Researcher: The target is a 4'-phosphopantetheinyl transferase domain-containing protein from Streptomycetaceae.

Target sequence: MAGLALAGPTGAVLAAAGDVRELLTRTELDRAGALRSAADRDDFLAAHALVRLCAGRLLGRPAQSLTVVQSCGSCERPHGRPRLVEAPATAVSLAHARGWVAAAAADGPVGVDVEAVDGTDVDWRTAEAVCTGKELAALRSDTHPRRAFLRQWVRKESLVKVGAGTLDEPARLDVPVYGQEPPRWHGWRLLDWGCAQAVGCVAAREEMRLRLLG

Starting nanobody, numbered sequentially along the chain: AVQLQASGGGFVQPGGSLRLSCAASGFKFYNYKMGWFRQAPGKEREFVSAIEKSDGYTYYADSVKGRFTISRDNSKNTVYLQMNSLRAEDTATYYCAAGYGLLGLKVKNFVYWGQGTQVTVSS

Computed backbone of the complex, before any changes:
């Protein structure tokens, strides 16, 4: 059984979703309302709508029939995962960043991440804290080091979301270097995607189909 | 230069409330998860709360769950901690911190640190 991932600009996703108030729970709408920035609210609303569109296509169900819940995580755990009330065997993941959103749904564990590419500079203090030595070497030799850093980071984030990266130290996640090594890590498949403005990754055990909206 | 300036601490009686603020500059705030840690005299710095960069997903230490609320405003590069029903055991210096991504909620998972603000809960 295959999995599906969807990604795109926030505006395109909102246009495709229709009235998000008819899709999202009161809890989700309250969480969006607590965000101060209109751009952050739109990204949140779009990502939560997109995960329903994604899961609905996978399950052959209307997006309106799906309820997404997320619990607060404990201080000792990375985070709580979104879950489908009506289809608990179907795993989902969502992400958003500065006008870009992504979602994934699958029969097994799945993690998705997206980052907007804004500028060309890497915060080297952060890169040194989160990258392995091999990743840092790749960044230092890359002609677009900001994009190269974000490629590695979305891979790490996607793997953490599936529970594969249980270490508290991202510099110990020895994920393959994008474009230099096969996109697999300890039996996990990494499906990378991107454009000039954004990069993303989906981590899963099984092959995933990805569609870009907009 | 990176700065995380925490404010809003002070003296409060048990059962009272305080709201901490942490204003950030010198880095792309929207790319970072933000967290609050605290350190009482003679104790190790401990995790209090964190909030993810984009969706506002939140984490709380068991000792503060239900009493404290973290929030962020990316348009103001600011993270907040609303502290209600304060107890003497909440007395500590409170530090805000910035970490990149979803990994880890321990001290080592945060790269930038503020100077802290004192919270004292006493009758």
């Amino acid at each position: 059984m295959a999995g599906l991932a969807l990604a795109g600009p926030t505006g395109a996703v909102l246009a495709a979703a229709g009235d998000v108030r008819e899709l999202l729970t009161r809890t989700e709408l309250d969480r969006a309302g607590a965000l101060r920035s209109a751009a952050d609210r739109d990204d949140f609303l779009a990502a939560h709508a997109l995960v329903r569109l994604c899961a609905g296509r996978l399950l052959g169900r209307p997006a309106q029939s799906l309820t997404v819940v997320q619990s607060c995580g404990s201080c000792e755990r990375p985070h709580g995962r979104p879950r489908l009330v009506e289809a608990p065997a179907t795993a989902v993941s969502l992400a958003h960043a500065r006008g870009w959103v992504a979602a994934a749904a699958a029969d097994g564990p799945v993690g998705v991440d997206v980052e907007a590419v804004d500028g060309t500079d890497v915060d080297w203090r952060t890169a040194e804290a989160v990258c392995t030595g091999k990743e840092l070497a790749a960044l230092r030799s890359d002609t677009h080091p900001r994009r190269a850093f974000l490629r590695q980071w979305v891979r790490k984030e996607s793997l953490v979301k599936v529970g594969a990266g249980t270490l508290d130290e991202p510099a110990r996640l020895d994920v393959p270097v994008y474009g230099q090594e096969p996109p697999r890590w300890h039996g996990w498949r990494l499906l990378d995607w991107g454009c000039a403005q954004a990069v993303g990754c989906v981590a899963a055990r099984e092959e995933m189909r990805l569609r870009l909206l907009g | 230069a990176v700065q995380l300036q925490a404010s809003g601490g002070g003296f409060v009686q048990p059962g009272g409330s305080l709201r901490l603020s942490c204003a950030a500059s010198g880095f792309k705030f929207y790319n970072y998860k933000m967290g609050w840690f605290r350190q009482a005299p003679g104790k190790e710095r401990e995790f209090v709360s964190a909030i993810e960069k984009s969706d506002g997903y939140t984490y709380y230490a068991d000792s503060v769950k239900g009493r404290f609320t973290i929030s962020r405003d990316n348009s103001k590069n600011t993270v907040y901690l609303q502290m209600n029903s304060l107890r003497a055991e909440d007395t500590a210096t409170y530090y805000c911190a910035a970490g990149y991504g979803l990994l880890g909620l321990k001290v080592k998972n945060f790269v930038y640190w503020g100077q802290g603000t004192q919270v004292t809960v006493s009758s």

Modeller: However plausible they seem, all structures and binding effects here are computed, not measured.

Researcher: What happens to binding when the nanobody carries p.Tyr100Ser + p.Lys108Asp?

Modeller: Binding is predicted to deteriorate. In the binder's CDR3 loop, Tyr100 lies against target Thr126, Phe149 and Trp153, whereas serine reaches only Trp153. Reversing the charge at 108 also removes a salt bridge to target Glu169. Either loss could be responsible, and the starting design remains the template.

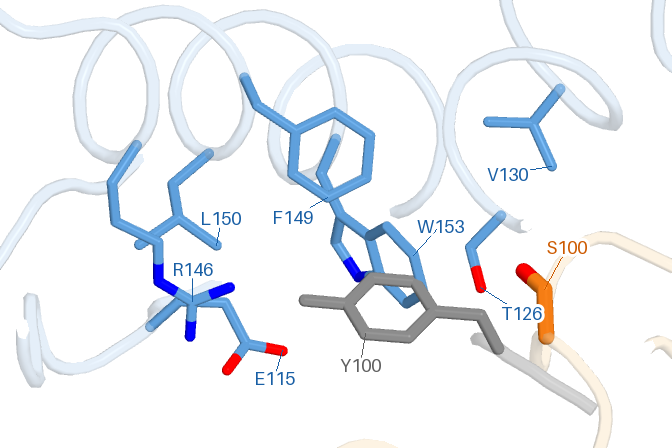
The p.Tyr100Ser site, with the old side chain gray, the new one orange, and target residues including Thr126, Phe149 and Trp153 blue. Only one of the repeated predictions is pictured each time, with dashes for its possible hydrogen bonds; the text goes by what most predictions agree on, which may be fewer bonds.

Researcher: Does p.Leu102Trp favour or disfavour binding?

Modeller: It disfavours predicted binding and is dropped. Binder Leu102, in CDR3, touches target Glu157 and hydrogen-bonds to it through the backbone. Tryptophan bonds through its side chain instead and reaches target Val160, but binder Tyr100 trades target Phe149 for Ala129 and Val130. The large ring may unsettle the neighbouring packing.

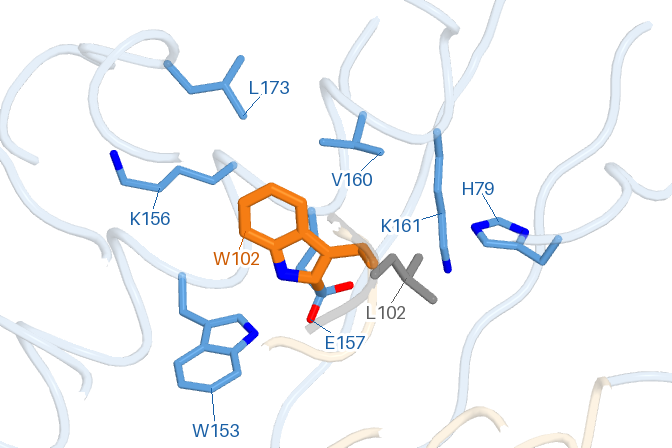
The p.Leu102Trp site with target Trp153, Glu157 and Val160.

Researcher: Is p.Tyr30Phe expected to enhance or reduce affinity?

Modeller: It is expected to do neither, so the template stands. This CDR1 ring still rests against target Arg98 and Asp118. The hydroxyl's hydrogen bond to Asp118 disappears, which suggests that it is dispensable or offset by new contacts elsewhere.

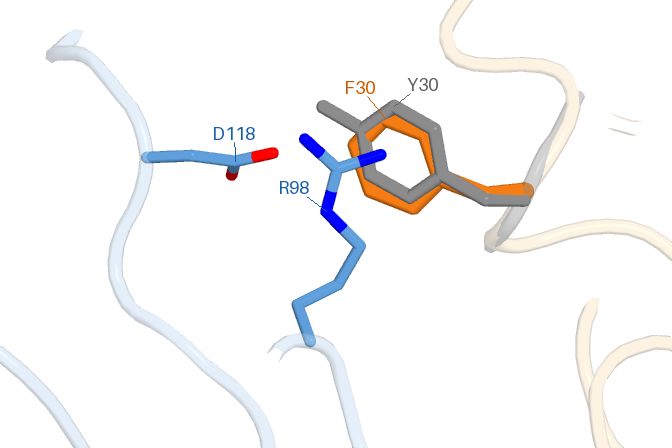
The p.Tyr30Phe site with target Arg98 and Asp118.

Researcher: Tell me if p.Ser54Asn + p.Tyr57Thr compromises binding.

Modeller: It doesn't; it strengthens predicted binding, and this variant becomes the template. In CDR2, Asn54 keeps serine's hydrogen bond to the backbone of target His96, and its longer amide adds one to the histidine side chain. Thr57 gives up tyrosine's contacts with target Ser71, Cys72, His79 and Gly80, and only grazes target Arg31. The new bond plausibly helps, but this pair alone cannot assign credit.

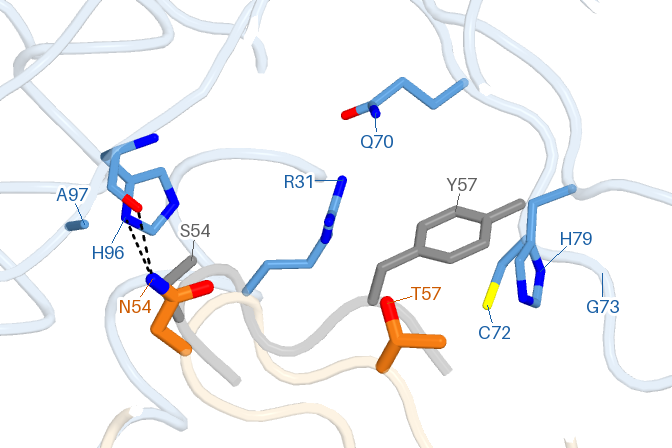
The p.Ser54Asn + p.Tyr57Thr sites with target Arg31, His79 and His96.

Researcher: What does p.Leu102Thr do to affinity?

Modeller: It raises predicted affinity and joins the template. Leucine at this stage only sits against target Glu157 and Leu167. Threonine hydrogen-bonds to Glu157 through both backbone and side chain, so a compact hydroxyl donor seems well matched to that carboxylate.

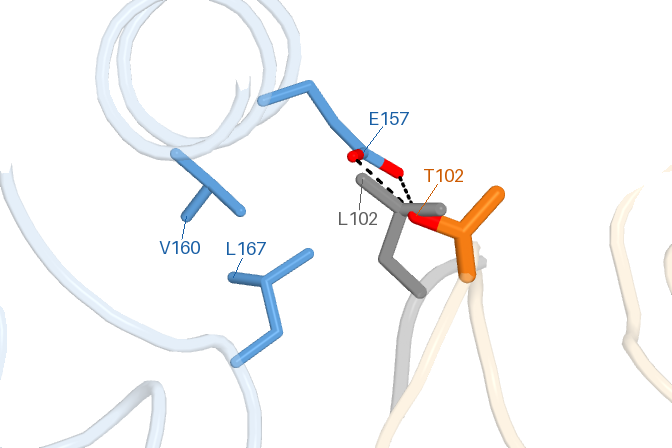
The p.Leu102Thr site with target Glu157, Val160 and Leu167.

Researcher: What happens to binding with p.Asn31Ser?

Modeller: Modelled binding stays about level, and the template keeps Asn31. This CDR1 asparagine hydrogen-bonds to target Glu115 and Arg146, which the shorter serine hardly reaches. Those bonds apparently add little, perhaps because water can satisfy the same groups.

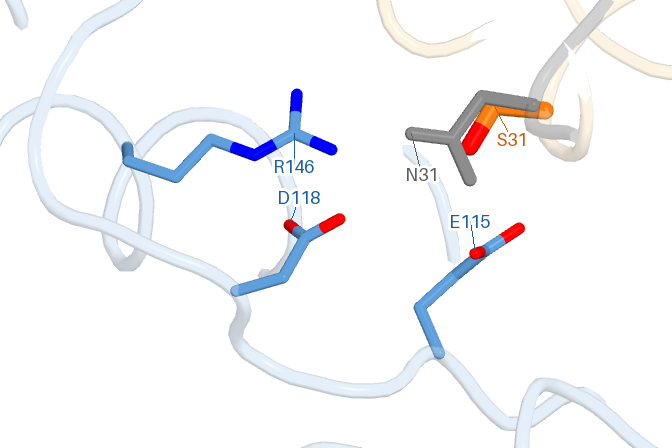
The p.Asn31Ser site with target Glu115, Asp118 and Arg146.

Researcher: Comment on whether p.Asn31Ser + p.Tyr100Ile favours or disfavours binding.

Modeller: It strongly disfavours predicted binding and is discarded. Binder Ser31 bonds to target Glu115 but not Arg146. Ile100 keeps target Thr126 and Trp153 but exchanges Phe149 for Val130, and binder Asn54 loses its bond to the side chain of target His96. Since serine alone is tolerated, suspicion falls on isoleucine.

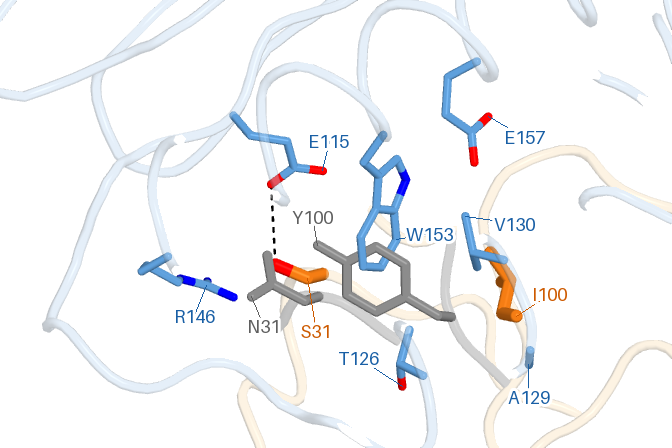
The p.Asn31Ser + p.Tyr100Ile sites with target Glu115, Thr126, Val130 and Trp153.

Researcher: Is p.Asn31Val + p.Asp55Glu expected to be affinity-enhancing or affinity-reducing?

Modeller: It is expected to be sharply reducing, so neither mutation is kept. Valine's side chain cannot hydrogen-bond and finds no stable partner. In CDR2, Asp55 lies against target Phe44 and makes a backbone bond to target Arg31, while the longer glutamate merely brushes target Leu35. Framework contacts with target Arg36 and Asp40 also thin out. Either mutation could drive the loss.

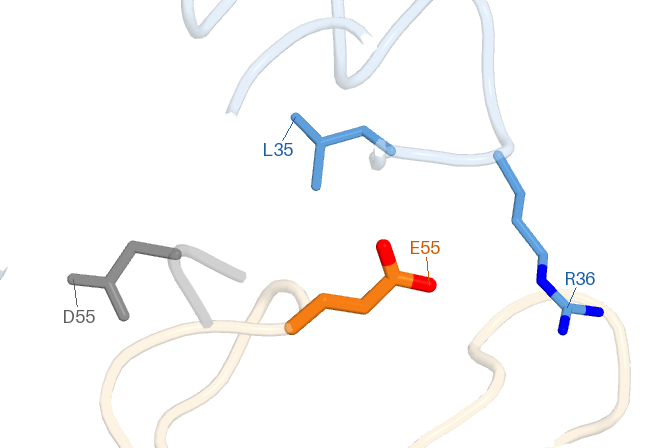
The p.Asp55Glu site with target Leu35 and Arg36, the old binder superimposed on the new pose.

Researcher: Tell me if the reversion p.Asn54Ser compromises binding.

Modeller: Yes, predicted binding is compromised, so Asn54 stays. Serine here makes neither hydrogen bond to target His96 and scarcely touches it, and binder Thr57 loses a contact it now has with target His79. This isolates position 54 and supports a real role for the amide in the modelled interface.

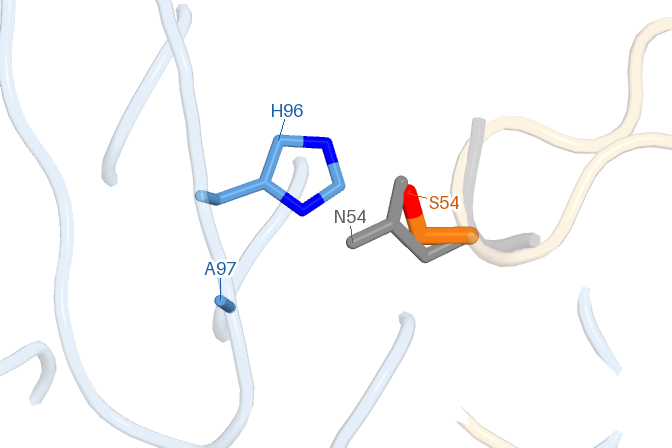
The p.Asn54Ser site with target His96 and Ala97.

Researcher: What does p.Tyr30Gln do to affinity?

Modeller: It reduces computed affinity and is dropped. Tyrosine leans on target Arg98, whereas flexible glutamine only skims Arg98 and Asp118. Nearby, binder Lys28 loses contact with target Arg146, and binder Asn31 loses its hydrogen bonds. Given that phenylalanine is tolerated, the flat aromatic ring seems to be what matters.

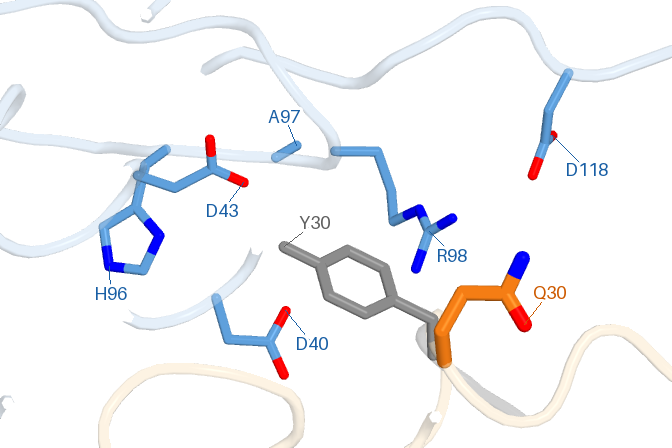
The p.Tyr30Gln site with target His96, Arg98 and Asp118.

Researcher: What happens when the binder carries p.Lys28Arg + p.Thr102Phe?

Modeller: Predicted binding stays roughly level, leaving the template unchanged. In CDR1, Arg28 retains lysine's contacts with target Asp118 and Arg146 and adds a salt bridge to target Asp121, though its charge sits close to the positive Arg146. Phe102 replaces the hydrogen bonds to target Glu157 with packing against Trp153, Glu157, Val160 and Leu167. Gains and losses may cancel, within each site or between them.

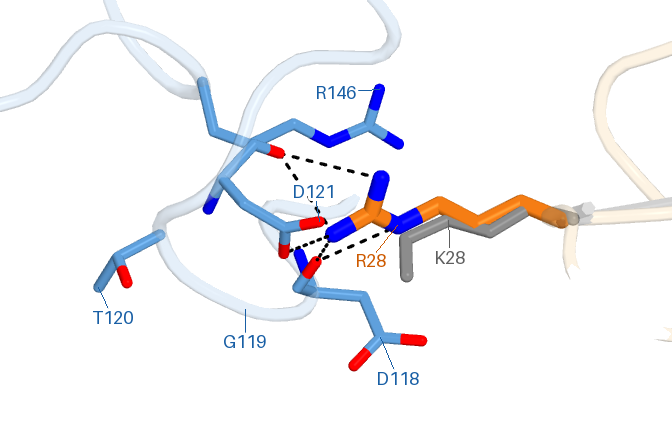
The p.Lys28Arg site with target Asp118, Asp121 and Arg146.

Researcher: Does p.Gly101Pro favour or disfavour binding?

Modeller: It heavily disfavours modelled binding, so glycine stays. Both residues make only glancing contact with target Trp153 and Glu157, and proline also grazes Leu167. Binder Asn31 loses its bonds, but the contacts don't explain so large a drop. Proline's ring may forbid a backbone shape that CDR3 needs.

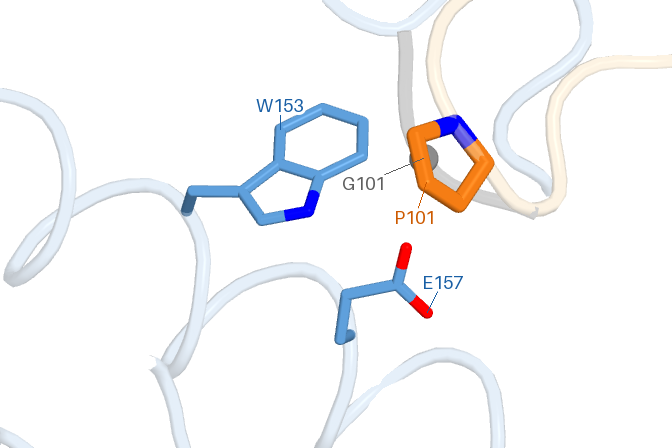
The p.Gly101Pro site with target Trp153 and Glu157.

Researcher: Is p.Lys28Thr + p.Tyr100Ile expected to enhance or reduce affinity?

Modeller: It is expected to reduce it greatly, and the template stands. The short Thr28 loses lysine's hold on target Asp118 and Arg146. Ile100 touches the same target residues as tyrosine, Phe149 included, though perhaps less snugly. New salt bridges to target Arg31 and Arg36 do not rescue the variant, and the two mutations' shares cannot be separated.

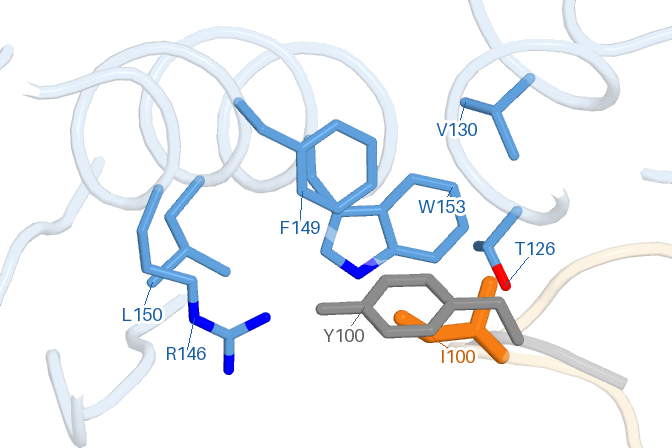
The p.Tyr100Ile site with target Thr126, Phe149 and Trp153.

Researcher: Tell me if p.Asn31Ser + p.Gly101Pro compromises binding.

Modeller: Yes, predicted binding is severely compromised, and the pair is discarded. Ser31 only brushes target Glu115. Pro101 now presses on target Trp153, but the binder shifts its pose, losing the side-chain bond to target His96 and the salt bridge to target Glu169. The single mutations point to proline as the likely cause.

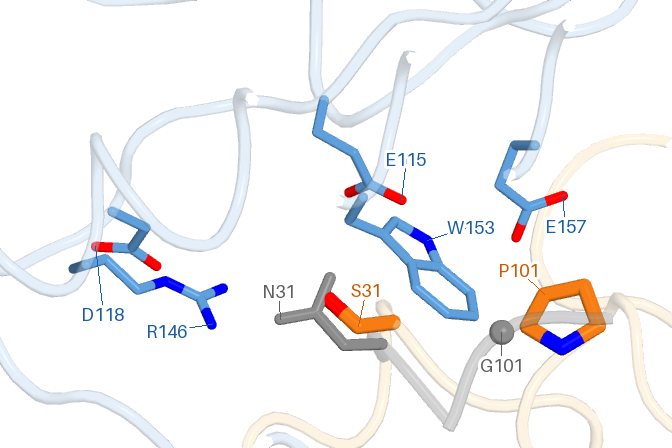
The p.Asn31Ser + p.Gly101Pro sites with target Glu115, Arg146 and Trp153.

Researcher: What does p.Tyr100Ile alone do to affinity?

Modeller: It greatly reduces predicted affinity, so tyrosine stays. Isoleucine contacts target Val130 in place of Phe149, and binder Asn31 and Asn54 both lose hydrogen bonds. A short, branched side chain probably cannot fill the space among these helical target residues as tyrosine's broad ring does.

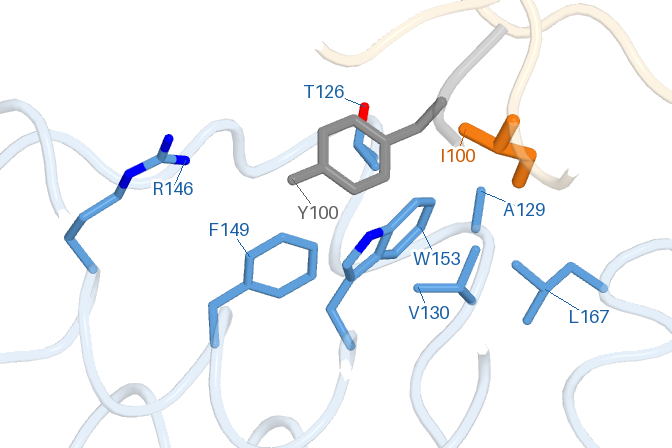
The p.Tyr100Ile site with target Thr126, Val130, Phe149 and Trp153.

Researcher: What happens to binding with p.Leu103Ala?

Modeller: Binding is predicted to improve, and this variant becomes the template. Leucine at this CDR3 position is only loosely in touch with target Val160 and Leu167, while alanine settles against Leu167. The smaller side chain may let the loop sit closer to that nonpolar surface.

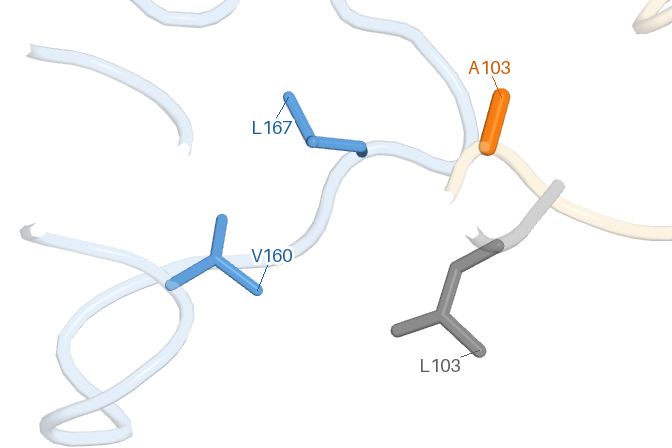
The p.Leu103Ala site with target Val160 and Leu167.

Researcher: Comment on whether the reversion p.Thr102Leu favours or disfavours binding.

Modeller: It disfavours computed binding, so threonine is retained. Leucine still touches target Glu157 but forms neither of threonine's hydrogen bonds to it. The polar pairing appears to remain useful with alanine next door.

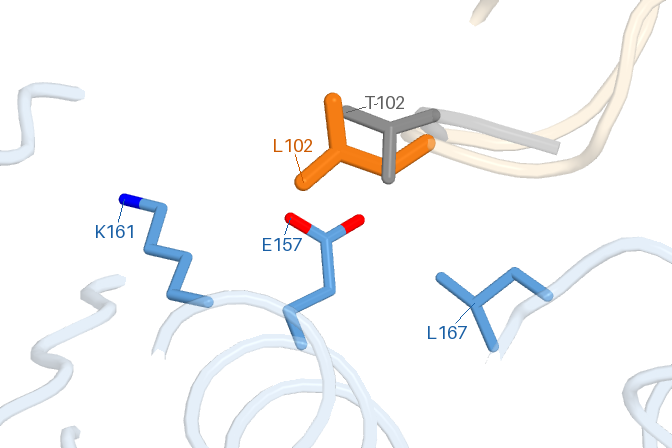
The p.Thr102Leu site with target Glu157, Lys161 and Leu167.

Researcher: On this template, is p.Tyr100Ile expected to enhance or reduce affinity?

Modeller: It is expected to reduce it steeply, and is dropped. Isoleucine again swaps target Phe149 for Val130, binder Asn31 loses its bonds, and binder Thr102 loses its packing against target Glu157. A new backbone bond from binder Gly104 to target Asp168 evidently does not compensate.

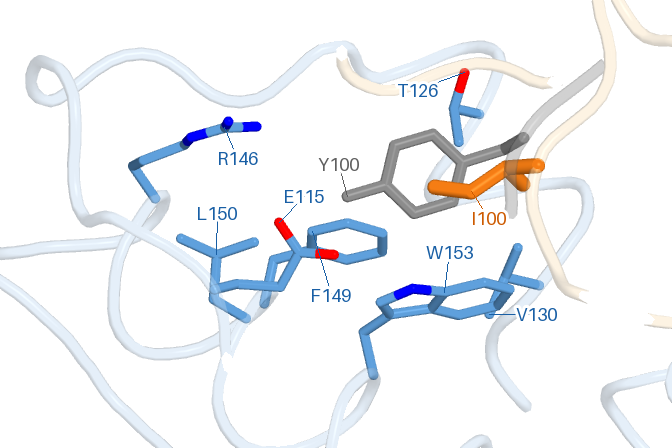
The p.Tyr100Ile site with target Val130, Phe149 and Trp153.

Researcher: Which design is best overall?

Modeller: The one carrying p.Ser54Asn + p.Tyr57Thr + p.Leu102Thr + p.Leu103Ala. It is predicted to bind far better than the start, and its interface is modelled with confidence.

Final sequence: AVQLQASGGGFVQPGGSLRLSCAASGFKFYNYKMGWFRQAPGKEREFVSAIEKNDGTTYYADSVKGRFTISRDNSKNTVYLQMNSLRAEDTATYYCAAGYGTAGLKVKNFVYWGQGTQVTVSS

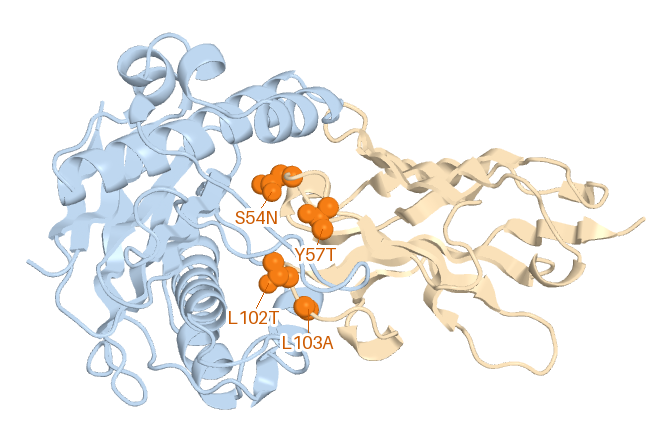
The whole final complex, with the target pale blue, the binder pale orange and side chains that differ from the start as orange spheres.

Researcher: What does this target want from a binder?

Modeller: In CDR3, the predictions favour tyrosine at 100 against target Thr126, Phe149 and Trp153, glycine at 101, threonine at 102 bonding to target Glu157 through backbone and hydroxyl, and a small alanine at 103 beside target Leu167. In the other loops, they favour an aromatic ring at 30 against target Arg98 and an amide at 54 for target His96. Binder position 31 tolerates serine, and Thr57 is carried along without being tested alone.

The modelled interface also includes salt bridges from binder Lys53 and Lys108 to target Glu115 and Glu169 respectively, and binder Lys28 against target Asp118, though no variant isolates their worth.

Above all, the predictions argue against isoleucine at binder position 100 and proline at 101, followed by glutamine at 30, serine at 54 and leucine or tryptophan at 102. They also disfavour three pairs that strip away contacts: Val31 with Glu55, Thr28 with Ile100, and Ser100 with Asp108.